# Fitting a minibinder to a proline-rich loop on a bacterial acetyltransferase

A histidine stands near the start of a long, proline-rich loop in the target, a bacterial GCN5-related N-acetyltransferase. Its ring can make hydrogen bonds or lie against a nonpolar side chain, so it offers a binder two kinds of chemistry.

Target sequence: MTTPDHETPFPRPLSGARLDHVPPALLPPRTALEGRDVVLEPMNAAVHAEDLFAESHGTIEGLKIWDYMTYGPWSDLESYAGTLRDQSAAHDPLFYAIRSRDSGRACGQASFLDTDAKNGVTEIGHIWFGPTLQRTRGATEALFLMLCHAMDDLGYRRMQWRCNALNAKSRAAARRLGFRFEGIFYNNLIFKGRNRDTAWYSILDDEWPEIRDRISTWLRDDNFGSDGRAKSSLSDAMQNRSPSTRGQLAEPE

Starting minibinder, 92 residues: METIEEFFERLRKEIEEKLKGDPELEKKLELLEEMKKYLEEKEKEDGEITYDQLAEFQLYAAKKLGIRRRFSDPVDEETMKALFNFLEERRS

Predicted starting complex, target first:
């Protein structure tokens, strides 16, 4: 029952802060995340496939969603629904459909993936927003709900964001949400015969309260005009944050 | 494989031992009994306890114990560790 004291036999400088009495993070449950503009629903092919297929295959704009995904597009609804059935069965990644309250339709997806509850690490990925959700308050809210759930409800210490290092839009989105760049894993993956260098970003538990306050303030109704556009920049709000407490660990330029 | 009854009986004994004479003991035992009943009801509805039900239960238990992502009462930490291991045993 008692864990051995690994420090007494080795009276040497110890690495890192002591984390006694830190429980594992909670495993993400298959539950809805309710917002003002959107609801994130656990993926269910029978419920979501028609809407998601139409949003992601019904227009040329929608089809561009798949340019940076490792899968898709599909030729028809049935083959797409088959993939969603497989995704719905998975515990990791845990897929959500993003339903717009305005339209009542599912119009995007996101997931938690590579979840290591013992170490308190998870990731947001497999993200796409359909044309009706892109550049809306609801798109930001969807990812904010996931961050709040992981960091506040489930007790995660580290949220990850990974993308192709060449994907400028994804890198900007990470920074806009308060993720900090950690580095690039060169030659990390091969996709369809092409190299992928992977950019790594994170939000840490000691950074999260400030990030949460900045995003929640940005999402308030008084920040949006009658045309649905924000009055302030979330990216600018994130640039004015407290400096990283881990900056001394970074390699010099 | 531990049943729900066997698991909560073992957990109750551990808490009683650690909190002997502690004024919080009865409150924690009441919460433990409430959590046991919740999980028993879920098993009854579906005929088994699934991974998804256990993940949902973990969140329910954390809320009942007042746990956040930081340090908690040591007894609550041990309770959540025991629940995590109980879930892991049923995942396969």

Every structure here was computed, and each gain, loss or tie is a computational estimate, with nothing measured.

That histidine is the target's H21, followed by V22, P23, P24 and, further along, L26, L27, P28, P29 and R30. The binder's third helix initially lay along the later part of this loop, with D52 forming a salt bridge to the target's R30. Its fourth helix met the earlier part, and the binder loop between these helices reached the target's D205.

A script chose the mutations. Each variant was built on and compared with the template, meaning the best design so far.

## R69K, F71Y and E77Q

Together, R69K, F71Y and E77Q left the binder about as likely to bind, by the model. The binder's R69 had hydrogen-bonded to the backbone of the target's D205, whereas lysine only grazed that region. Y71 lost the phenylalanine's faint contact with the target's H21, and Q77 kept P23 but gave up glutamate's hydrogen bonds to H21 and V22. The tie suggests that these bonds were worth little overall, and the template stayed.

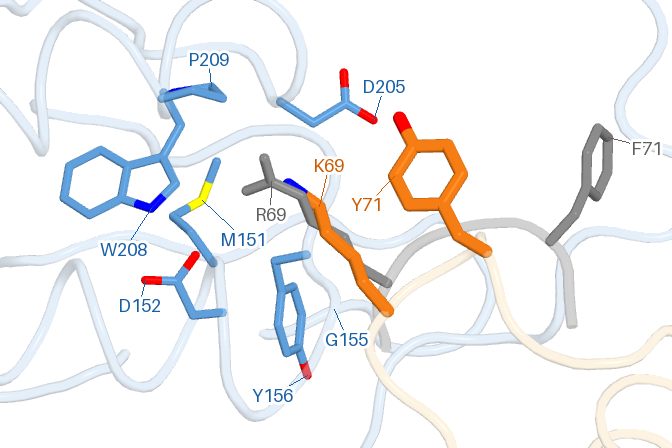
R69K and F71Y, with old side chains in gray, new ones in orange and target residues, including G155, Y156 and D205, in blue. In every panel, a dashed line is a polar contact in that particular model; the description keeps to bonds found in a majority of the models.

## D52S, F84L and E88M

The variant carrying D52S, F84L and E88M was inferior by the score, and the model could not place it confidently. The binder's D52 had held the salt bridge to R30 and a hydrogen bond to the target's H91, while F84 and E88, on the fourth helix, had only brushed the target. Short, uncharged serine cannot form that bridge, making it a plausible but untested cause.

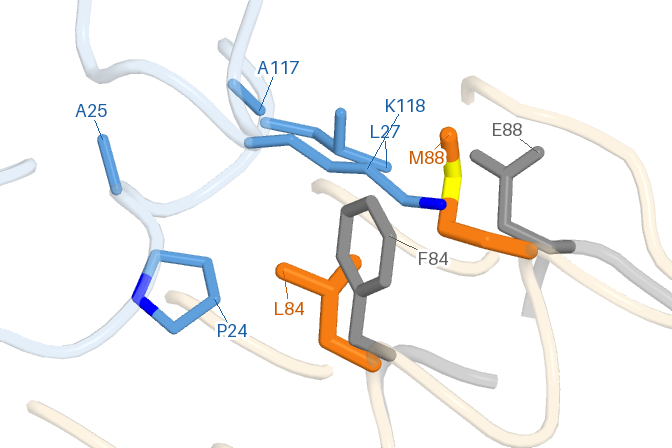
F84L and E88M beside the target's P24, L27, A117 and K118.

## S72L, E77D and L87N

Combining S72L, E77D and L87N made binding less likely, by the model, and left no reliable pose. The binder's S72 had had no stable contact. Aspartate kept the charge at position 77 with less reach toward the target's H21, and asparagine put a polar amide where leucine had rested against the target's L27. Either might have hurt.

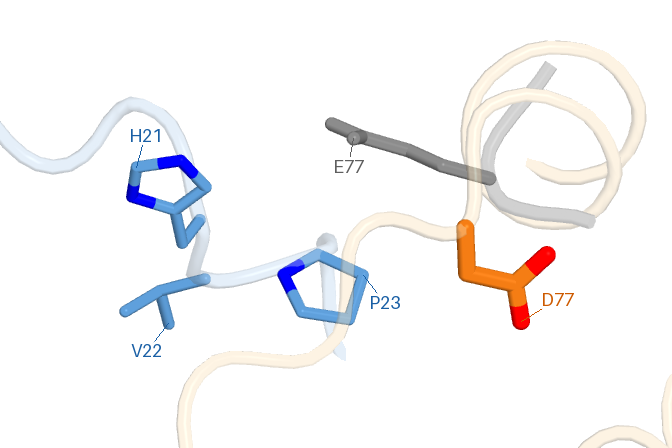
E77D next to the target's H21, V22 and P23.

## L59I and N85D

L59I with N85D also proved inferior by the score. The binder's L59, on the third helix, had leaned on the target's P29, while N85, on the fourth, had no lasting partner. With no trustworthy pose for the variant, the contacts could not assign the loss to either mutation.

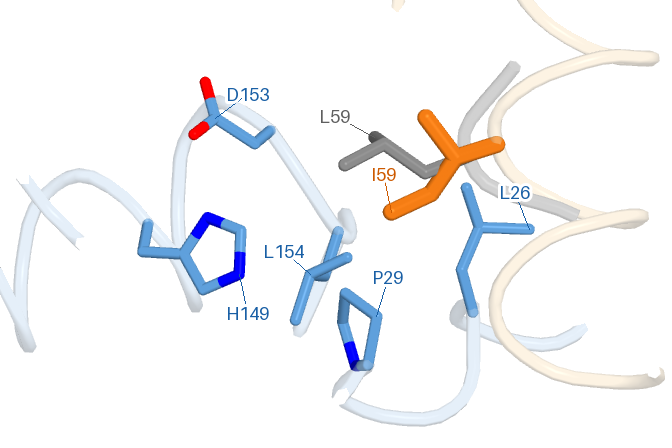
L59I with the target's L26, P29 and L154.

## S72D

By the score, S72D was level with the template, which was retained. Neither serine nor aspartate at this binder loop position held a steady contact, so the added charge apparently had little to act on. Elsewhere, the binder's K81 came to rest against the target's P24, without evident benefit.

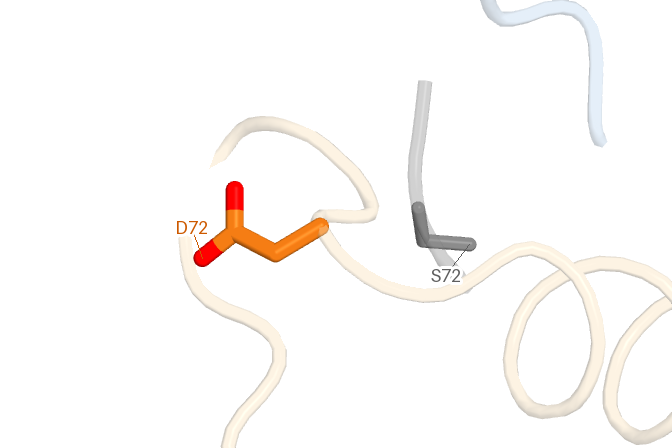
S72D, with no target residue near enough to be drawn.

## E56D, F71W and E78P

The model rated the variant with E56D, F71W and E78P less likely to bind and found no convincing placement for it. The binder's E56 had lain against the target's T31, while F71 and E78 had skimmed H21 and M1, respectively. A shorter acid, a bulkier ring and a helix-disrupting proline each offered a possible explanation.

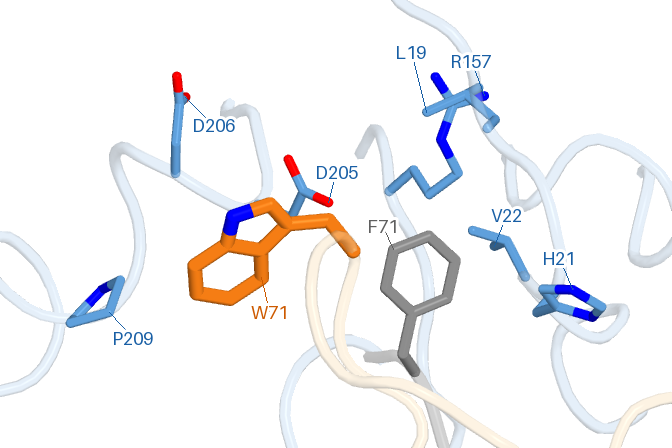
F71W, with the variant laid onto the earlier design's pose, near the target's H21, V22, R157 and D205.

## L59I

On its own, L59I was inferior to the template by the score, again with an uncertain pose. Isoleucine is as nonpolar as leucine but branches closer to the backbone, which may have spoiled the fit against the target's P29 in this arrangement. This mutation alone could therefore account for the earlier loss alongside N85D.

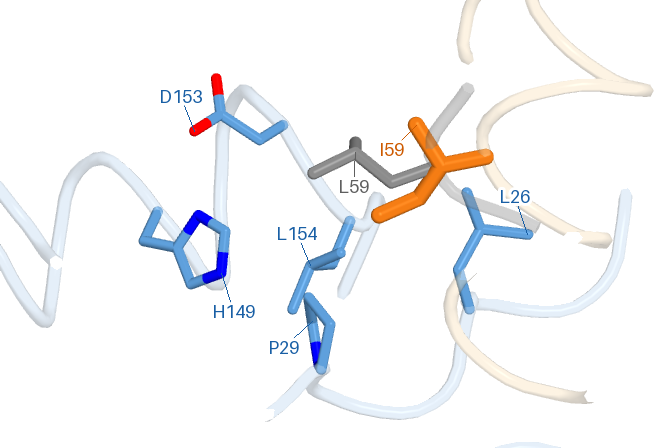
L59I alone, near the target's L26 and P29.

## R70K and E88L

R70K and E88L together lowered the modelled likelihood of binding, and no dependable pose emerged. The binder's R70 had only marginal contact with the target's D205, as did E88 with L27. Such light contacts do not explain the loss.

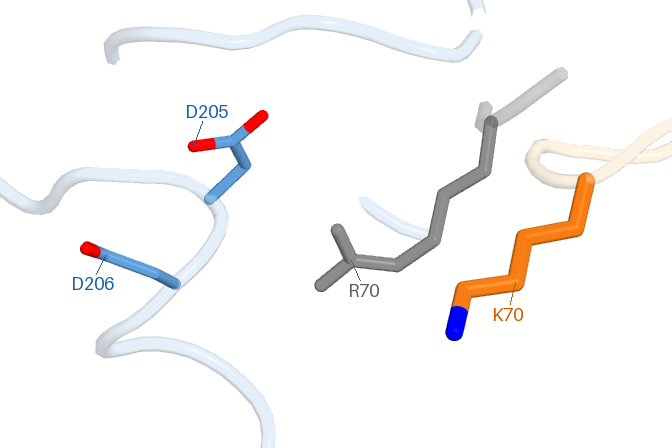
R70K by the target's D205 and D206.

## Q53F and E77V

With Q53F and E77V, the binder was far more likely to bind, by the model, and this variant became the template. Position 53, on the third helix, had no steady target contact before or after. At position 77, valine replaced glutamate's hydrogen bonds with nonpolar contact across the target's H21, V22 and P23. A small hydrophobic side chain plausibly suits these rings and this valine because it covers them without burying a charge.

The pose also shifted. The binder's Y51 gained a hydrogen bond to the backbone of the target's P28 and its I67 settled against P23, while D52 lost its bond to H91. This variant alone could not divide the credit between the mutations.

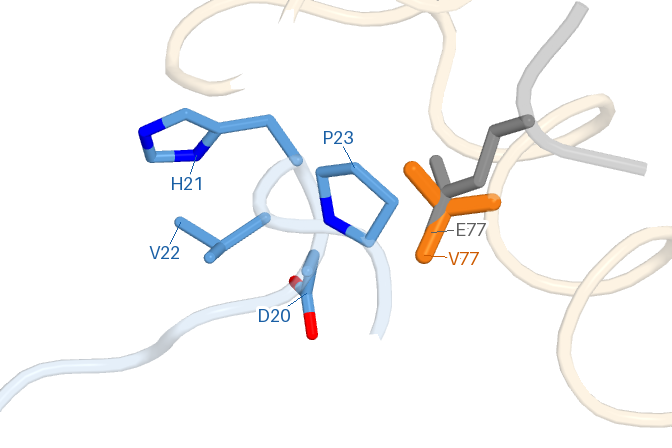
E77V against the target's D20, H21, V22 and P23.

## S72D on the V77 template

This time, S72D came out inferior by the score. In the shifted pose, the binder's S72 made a backbone-to-backbone hydrogen bond with the target's H21. Aspartate preserved it and added further hydrogen bonding to H21, but the binder's R70 lost its hold on D205 and its Q58 stopped packing against L27. A charge that was harmless away from the target may have become disruptive at the interface.

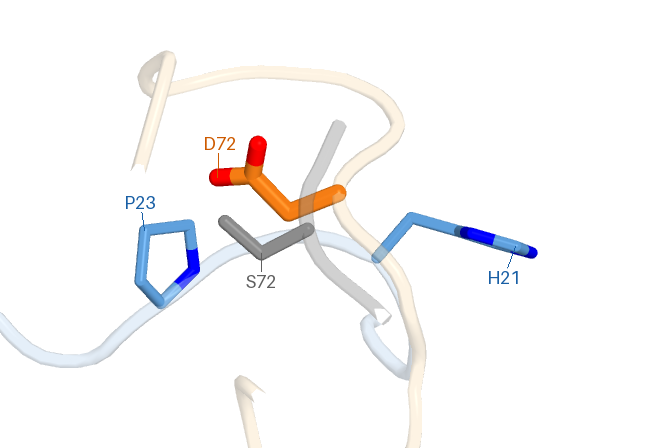
S72D alongside the target's H21 and P23.

## Q58R and R70Y

Q58R and R70Y left the binder far less likely to bind, by the model, with no credible pose. The binder's Q58 had nestled against the target's L27 and hydrogen-bonded to its backbone, and R70 had done the same with D205. A long cation may fit poorly beside leucine, and tyrosine removed a positive charge near an acid. Their separate effects remained unknown.

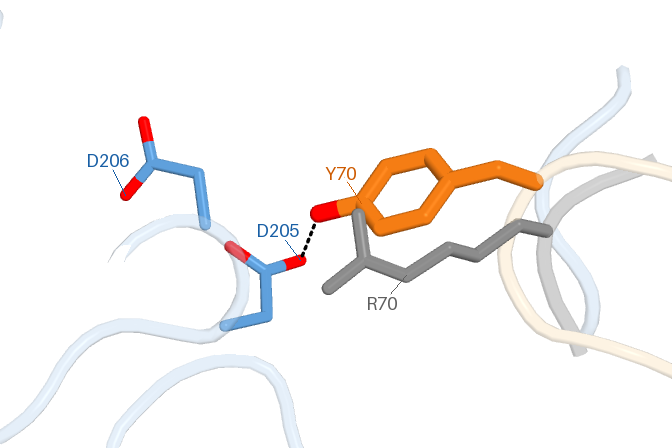
R70Y near the target's D205 and D206.

## L54M

The single mutation L54M was superior by the score and was carried forward. Both leucine and methionine at this third-helix position lay against the target's L27, and the flexible methionine may have molded to it better. The contacts do not establish that, however: the binder's Q58 lost its packing with L27, and its R69 and R70 lost hydrogen bonds to the backbones of P24 and D205.

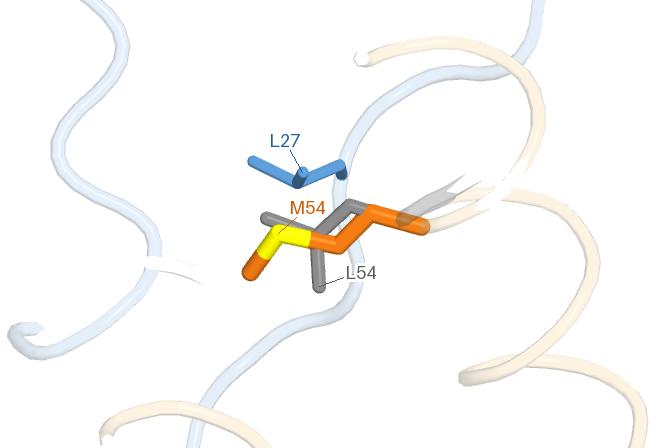
L54M against the target's L27.

## V77E

Restoring glutamate with V77E produced a variant that was far inferior by the score. It regained a hydrogen bond to the target's H21 but no longer covered V22 or P23. The pose moved, costing the binder Y51's bond to P28 and the contacts of L59 and A62 with L26.

Because F53 was still present, this reversal isolated position 77 and supported valine as the main source of the earlier gain. Nonpolar coverage seemed to matter more here than hydrogen bonding, consistent with polar glutamine and aspartate having brought no gain in their variants.

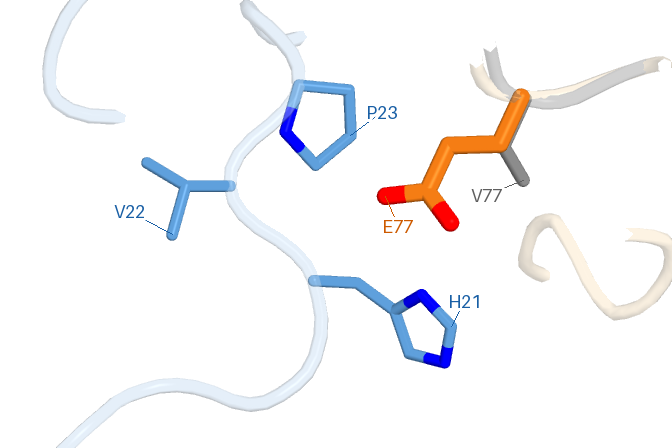
V77E, with the old binder laid onto the new pose, beside the target's H21, V22 and P23.

## E14Y, L59I and N85D

E14Y, L59I and N85D jointly made the binder more likely to bind, by the model, giving a new template. Position 14, on the first helix, had no steady target contact with either side chain. I59 kept the target's P29 but lost L26, and D85 turned a glancing contact with the target's K118 into a salt bridge. The binder's D52 also gained packing against R30, while Q58 lost its hydrogen bond to L27.

The new charge pair is an appealing explanation, though it was never isolated. L59I and N85D had lost on the starting design, so the shifted pose or the accompanying mutations may have changed their value.

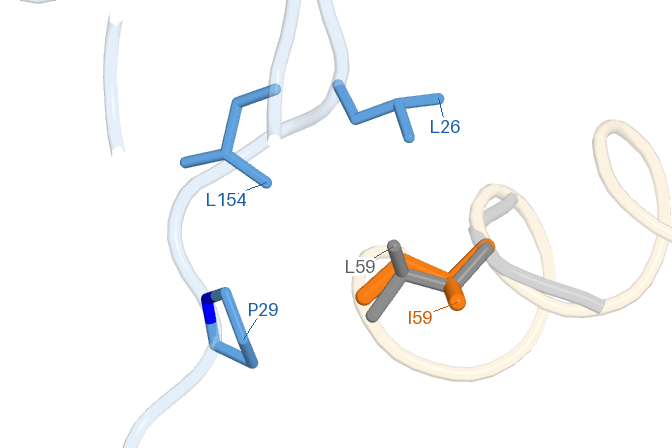
L59I on the M54 and V77 template, with the target's L26, P29 and L154.

## R68Y

R68Y was inferior by the score and was dropped. Arginine at this binder loop position had just reached the target's P23, whereas tyrosine found no stable partner. The binder's F71 lost H21 and its M80 lost P24. New contacts from the binder's F7 and L11 to the target's M1, and Q58's restored bond to L27, apparently did not compensate.

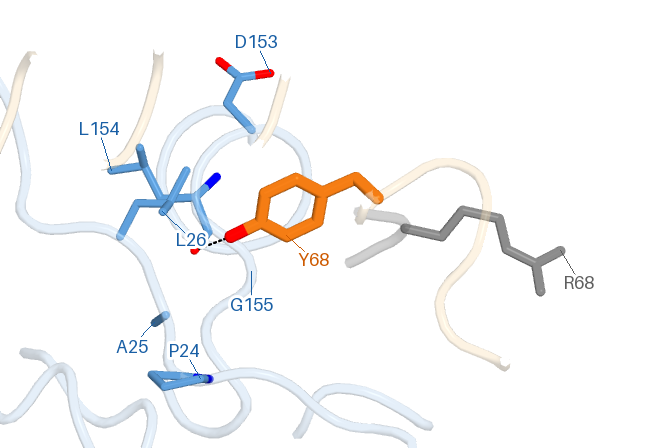
R68Y near the target's P24, L26 and G155.

## What this target wants from a binder

The best design carried E14Y, Q53F, L54M, L59I, E77V and N85D. It was far superior to the start by the score, with a confidently predicted interface.

Final sequence: METIEEFFERLRKYIEEKLKGDPELEKKLELLEEMKKYLEEKEKEDGEITYDFMAEFQIYAAKKLGIRRRFSDPVDVETMKALFDFLEERRS

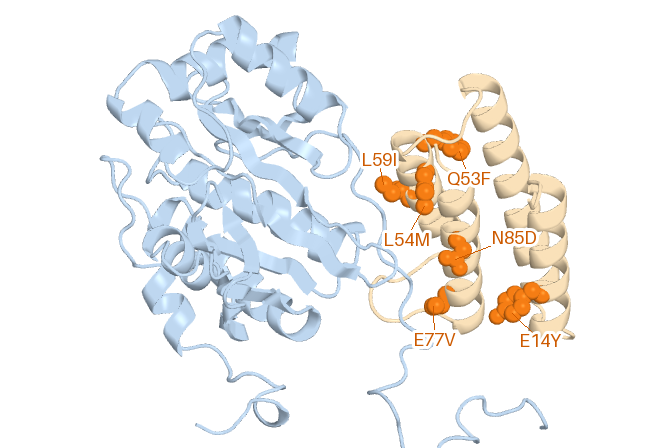
The final complex, with the target in pale blue, the binder in pale orange and side chains that differ from the start as orange spheres.

The predictions favor a mostly nonpolar surface laid along the target's proline-rich loop. The clearest preference is for a small hydrophobic residue, valine, at binder position 77, facing H21, V22 and P23. Around it, the binder's F71 and P74 meet H21, I67 meets P23, and M80 and K81 meet P24. On the third helix, Y51, M54 and A55 cover the target's L27, with methionine preferred over leucine at 54, while I59 and A62 cover P29 and L26.

Polar contacts complete the modelled interface. Acids at binder positions 52 and 85 pair with the target's R30 and K118, the latter also flanked by the binder's F84. The binder's Y51 and S72 hydrogen-bond to P28 and H21.

In this pose, the predictions argue against glutamate at 77, aspartate at 72, tyrosine at 68 and the pairing of Q58R with R70Y. They also favor retesting mutations after a pose shifts, since both S72D and the L59I and N85D pair fared differently on later templates.